# Side-chain substitutions in a minibinder designed against an RsbW/RsbU protein

The target comes from Rhizobiales bacterium GAS191 and is annotated as serine/threonine-protein kinase RsbW/sigma-B regulation protein RsbU (phosphoserine phosphatase); the sequence used may represent one domain. Its binding site is a largely helical surface with an adjoining loop. The binder has 64 residues, arranged as one helix and a β-sheet.

Target sequence: MRSIKLTIRNDPADLSVLRETLDRFGAEQGIPGKALFALQVVLDEIVSNVIKYAWPEGGAHEVLVRLAADDTAVRIEVVDDGRPYDPREAPAPAQAAPGSRPRPGGVGIHMVKQLVDGFEYERVDEYNCVRLTKRCIVGARSQTEGPNDKRRA

Starting binder sequence: MKEIEKAKQEVIKEVVKEIDKGNFQVGKTTVKDSKGNVHKAFEVLTSSGKVYFLRDGELYEVKR

Initially, the binder's helix lies against target Val107, His110 and Gln114. Its sheet covers target Phe37, Val41, Asp44, Met111 and Leu115 and reaches Arg19 and Lys52.

All structures are models of the target–binder complex, and all outcomes are predicted from them rather than measured. Each variant is built on and compared with the best design so far, called the incumbent. Substitutions always refer to the binder.

## The binder helix and the turn before strand 5

The first variant combines Ile19Val in the helix, Asp56Glu in the turn and Glu58Pro in strand 5, and it scores below the starting design. Originally, binder Ile19 rests on target His110 and Met111, Asp56 grazes the surface around target Ser48 and Lys52, and Glu58 forms a salt bridge with that lysine. The variant cannot be placed reliably on the target. Proline removes a charge and an amide hydrogen from the strand, which could be costly, but the effects of the substitutions cannot be separated. None is kept.

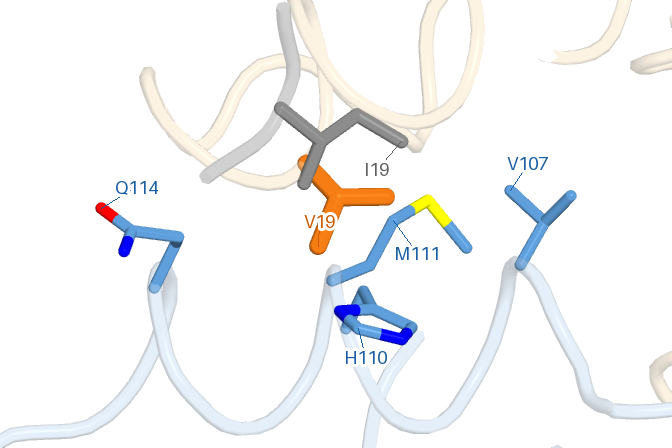
Ile19Val, overlaid on the earlier pose near target Val107, His110, Met111 and Gln114, with the old side chain gray, the new one orange and target residues blue. Dashes in these pictures mark polar contacts in a single prediction; the text follows the consensus of the predictions, so the two can differ.

Lys13Ile, in the helix, scores above the incumbent and is retained. Neither side chain touches the target consistently, so the benefit is presumably indirect. Elsewhere, binder Phe24 and Leu54 come to rest on target Met111, while binder Phe53 leaves it and binder Arg55 loses a backbone hydrogen bond to target Arg19. The sheet may be settling differently around the methionine.

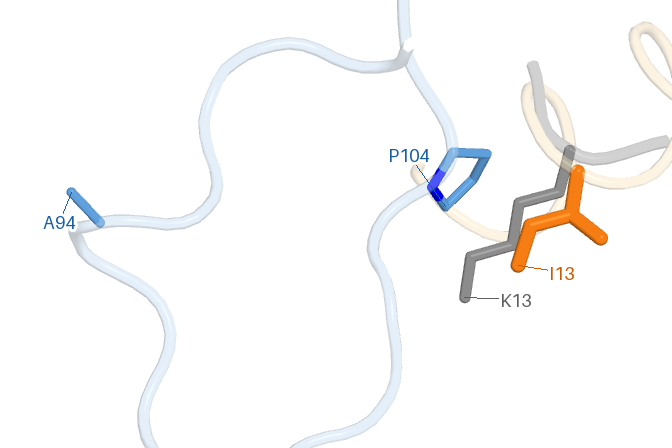
Lys13Ile, with target Ala94 and Pro104.

Also in the helix, Val16Ile is superior by the score and is carried forward. Both residues lie against target Val107 and His110. Isoleucine keeps the β-branched shape and adds one carbon, which probably fills the same space more completely.

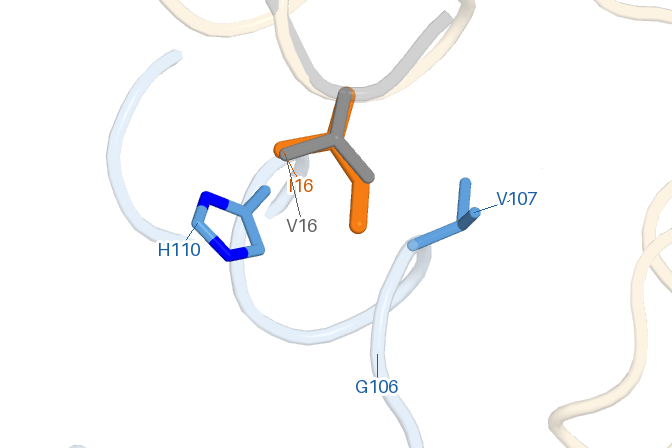
Val16Ile beside target Gly106, Val107 and His110.

Asp20Glu, near the end of the helix, scores below the incumbent. Glutamate preserves the packing and hydrogen bond to target His110, along with the backbone hydrogen bond to target Gln114, but the binder shifts. Its Ile12 and Glu58 gain contact with target Pro104, while its Val26, Val44 and Leu54 lose target Met111. Accommodating the longer acid apparently costs hydrophobic packing in the sheet, and Asp20 stays.

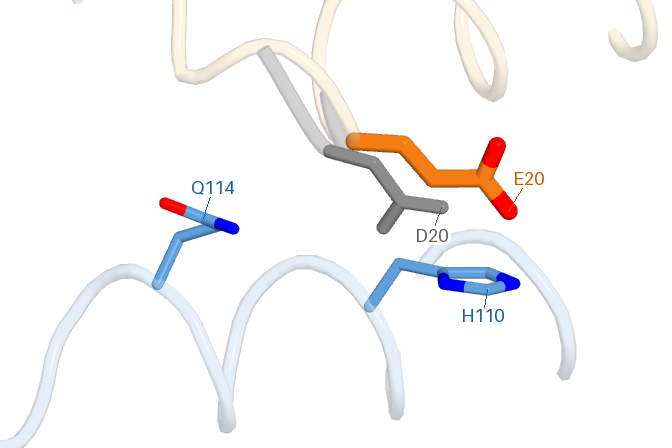
Asp20Glu with target His110 and Gln114.

## Strand 3 and the helix margins

In strand 3, Phe42Met is inferior by the score. Phenylalanine covers target Phe37, Val41 and Asp44; methionine keeps Phe37 and Val41 but trades Asp44 for Met111. The pose moves, separating binder Phe24 and Val26 from target Met111 and breaking the backbone hydrogen bond from binder Asp56 to target Lys52. A flat, rigid ring may seat the sheet better than a flexible chain does.

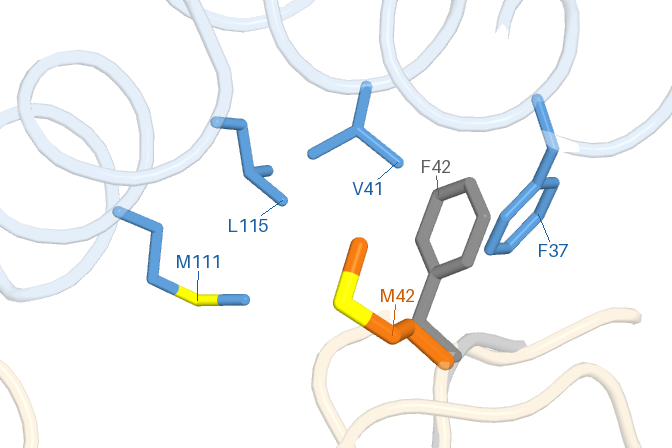
Phe42Met, with the old binder overlaid on the new pose, near target Phe37, Val41, Met111 and Leu115.

Gly22Tyr, in the loop after the helix, scores far below the incumbent. Glycine only brushes target Gln114, and with tyrosine no dependable binding arrangement emerges. The large ring plausibly crowds the target or disturbs the loop.

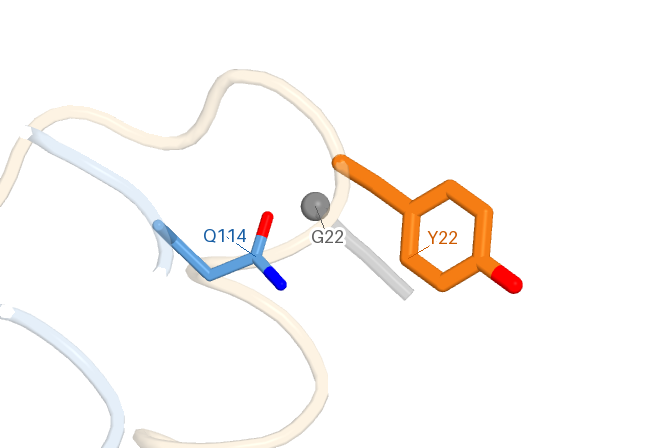
Gly22Tyr, overlaid on the earlier pose, beside target Gln114.

The helix substitution Val15Met scores below the incumbent. Either side chain meets target Val107, so the contacts do not explain the difference. Methionine's extra flexibility may be a cost when it reaches no new partner.

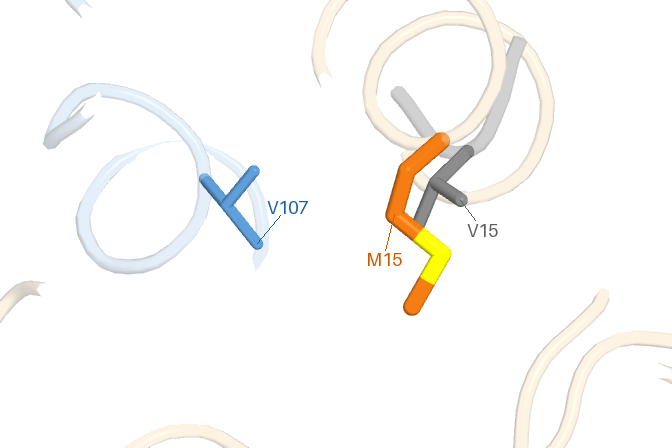
Val15Met next to target Val107.

## The turn and strand 5

Asp56Tyr, in the turn, is far superior by the score and becomes the incumbent. Aspartate contributes a backbone hydrogen bond to target Lys52. Tyrosine keeps this bond and also lies against target Pro12, Leu15, Ser48 and Lys52. The ring probably helps by covering nonpolar surface, including the hydrocarbon stem of the lysine, that a short, charged side chain leaves unused.

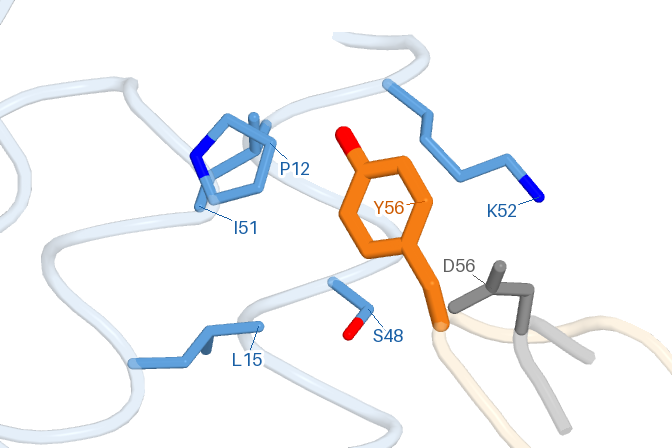
Asp56Tyr among target Pro12, Leu15, Ser48, Ile51 and Lys52.

At the next position in the turn, Gly57Lys scores far below the incumbent. Glycine makes only glancing contact with target Glu45 and Lys52, and the lysine variant has no well-defined pose. Although lysine could in principle pair with the glutamate, it also brings positive charge toward target Lys52. The turn may also need backbone angles that favor glycine.

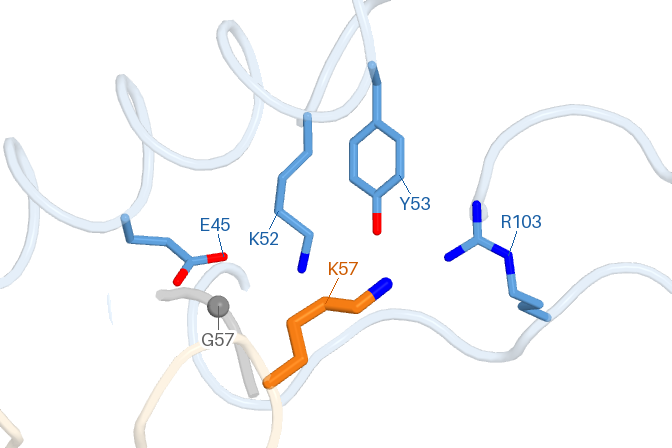
Gly57Lys, overlaid on the earlier pose, near target Glu45, Lys52, Tyr53 and Arg103.

Leu59Val, in strand 5, is far inferior by the score. Leucine reaches target Val107, whereas valine has no lasting contact with the target and the binder adopts a different pose. The shorter side chain apparently gives up a contact that helps orient the whole binder.

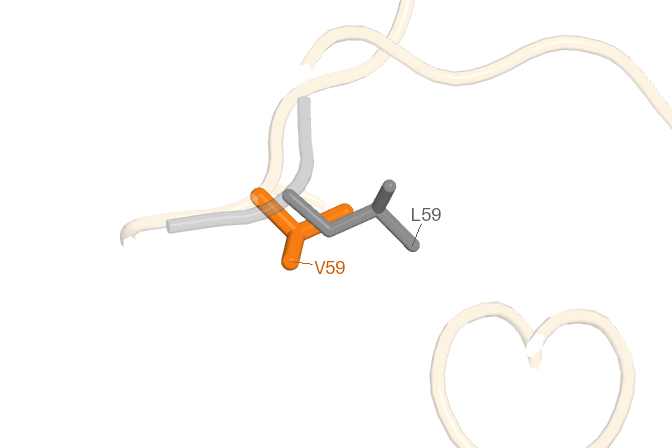
Leu59Val, with the old binder overlaid on the new pose and no target residue close enough to be drawn.

## Strand 3, its following loop and the helix

Glu43Leu, in strand 3, scores below the incumbent. Glutamate lies against Arg152 near the target's C-terminus, and leucine finds no stable partner. An acid likely suits this basic neighbor, although no salt bridge is evident.

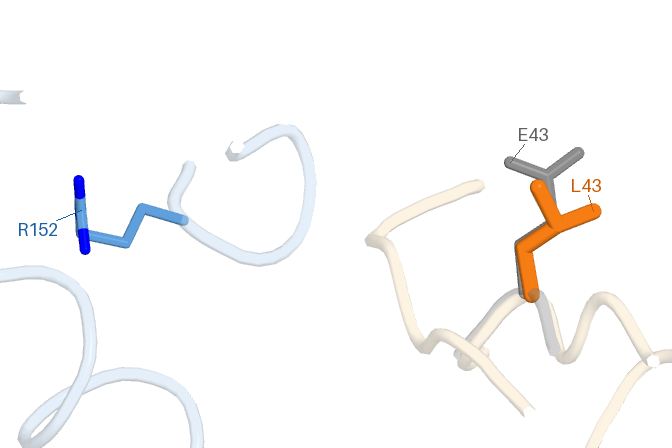
Glu43Leu with target Arg152.

Together, Ile19Val in the helix, Lys40Met in strand 3 and Ser47Lys in the following loop score above the incumbent, and all three are retained. Binder Val19 maintains isoleucine's contacts with target His110 and Met111. Binder Lys40 scarcely reaches target Arg19, whereas methionine settles against it, possibly because the like charge is gone. Position 47 has no persistent target contact before or after. No single substitution can be credited, but valine at position 19, also present in the first variant, is evidently tolerated in this background.

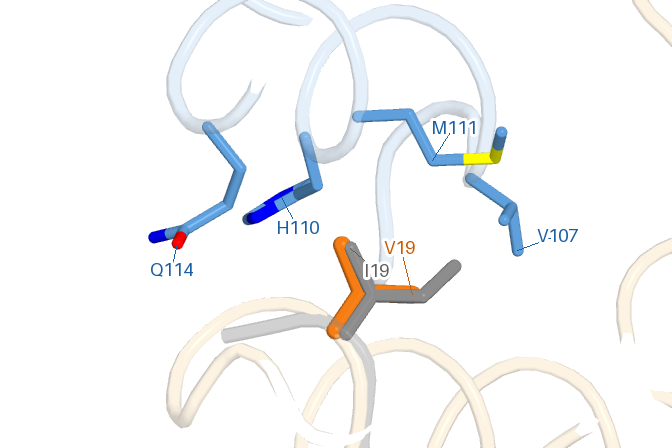
Ile19Val with target Val107, His110, Met111 and Gln114.

Ile12Tyr, in the helix, is inferior by the score. Isoleucine rests on target Pro104; tyrosine instead touches target Pro102 and Val107. Meanwhile, binder Tyr56 loses a contact it has in the incumbent, with target Ile51. The larger ring may gain local contacts at the expense of fit elsewhere.

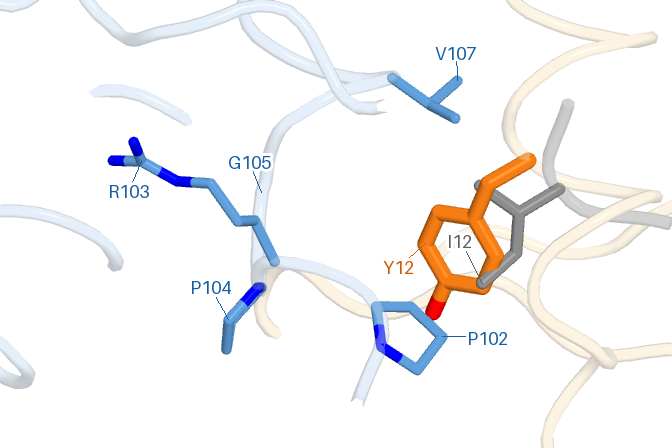
Ile12Tyr beside the target segment containing Pro102, Arg103, Pro104, Gly105 and Val107.

## The sheet face and its edges

In strand 2, Phe24Gln scores below the incumbent. The phenyl ring spans target Met111, Gln114 and Leu115, while glutamine holds none of these contacts. A flexible polar amide appears to be a poor replacement on this largely hydrophobic patch.

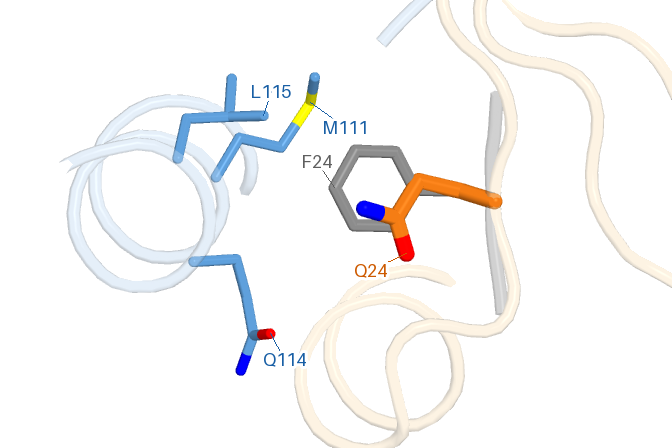
Phe24Gln with target Met111, Gln114 and Leu115.

Lys28Met, further along strand 2, scores about level with the incumbent and is not adopted. Both side chains lie against target Phe37, suggesting that lysine contributes through its hydrocarbon stem rather than its charge. A new contact between binder Val26 and target Val41 brings no clear advantage.

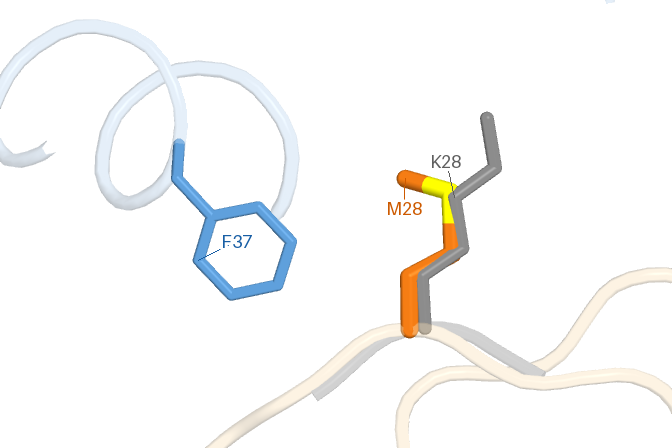
Lys28Met beside target Phe37.

The strand 4 substitution Leu54Phe is inferior by the score. Phenylalanine, like leucine, sits on target Gly108 and Met111, but binder Val26 loses target Met111 and binder Tyr56 loses target Ile51. The bulkier ring may prop the sheet slightly away from the target.

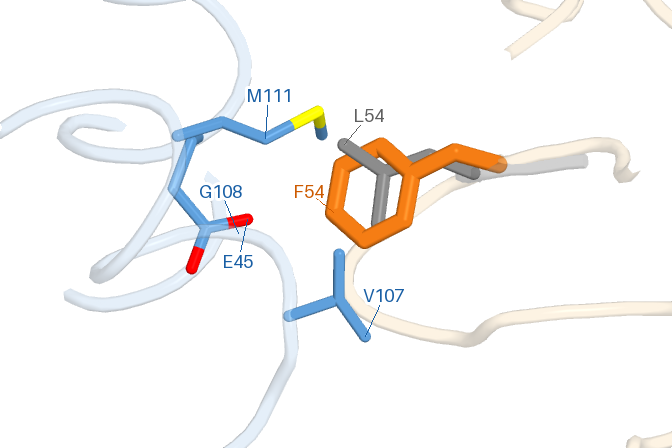
Leu54Phe with target Glu45, Val107, Gly108 and Met111.

Gly22Ala, in the loop after the helix, leaves the score essentially unchanged and is not kept. Alanine, like glycine, just grazes target Gln114. Taken with the tyrosine variant, this suggests a limit on size rather than a strict need for glycine.

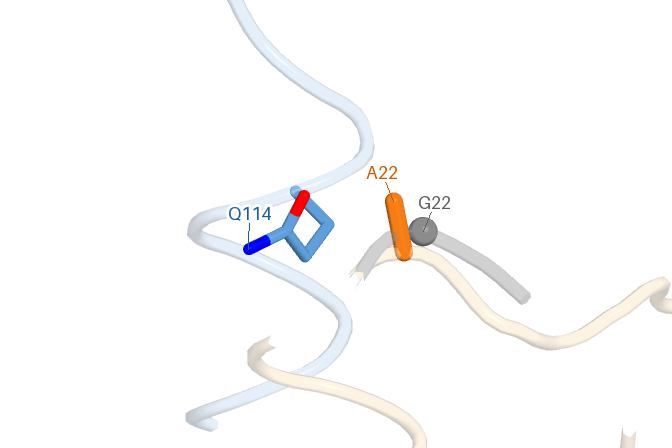
Gly22Ala next to target Gln114.

In strand 2, Gly27His scores on a par with the incumbent, which stays in place. Contact with target Phe37 is marginal for either residue. Strand side chains alternate between faces, so histidine probably points away from the surface used by binder Val26 and Lys28.

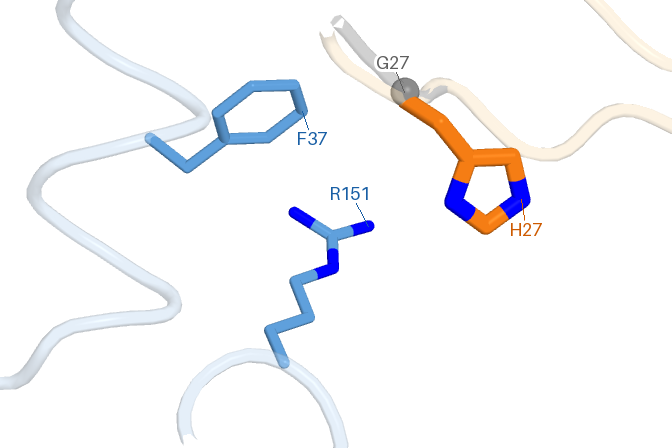
Gly27His with target Phe37 and Arg151.

## The complete interface

The best design overall carries Lys13Ile, Val16Ile, Ile19Val, Lys40Met, Ser47Lys and Asp56Tyr. It scores far above the starting design, and its interface is predicted with confidence.

Final binder sequence: MKEIEKAKQEVIIEVIKEVDKGNFQVGKTTVKDSKGNVHMAFEVLTKSGKVYFLRYGELYEVKR

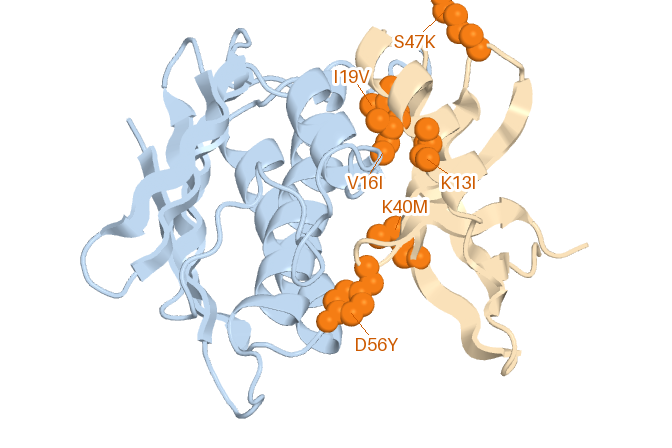
The final complex, with the target pale blue, the binder pale orange and side chains that differ from the start shown as orange spheres.

The predictions favor closely fitted hydrophobic coverage of target Val107, His110 and Met111. The binder helix supplies compact aliphatic side chains at Val15, Ile16 and Val19, with Ile12 on target Pro104. From the sheet, Val26, Val44 and Leu54 surround target Met111, and Leu59 provides the reach needed for target Val107. Isoleucine is preferred to lysine at binder position 13, apparently indirectly.

Aromatic rings are favored at binder Phe24, over target Met111 and Leu115, and at Phe42, over target Phe37 and Val41. The largest predicted gain comes from binder Tyr56, which in the final model covers target Pro12, Leu15, Ser48, Ile51 and Lys52. Among polar residues, the models favor a short acid at binder position 20 for target His110 and glutamate over leucine at position 43. They also retain the salt bridge from binder Glu58 to target Lys52, although it is never tested alone.

The predictions disfavor a bulky residue at binder position 22, lysine in place of Gly57, larger rings at positions 12 and 54, methionine at 15 or 42, a polar amide at 24 and a shorter side chain at 59. Added bulk appears most useful where it covers open target surface while preserving the existing packing.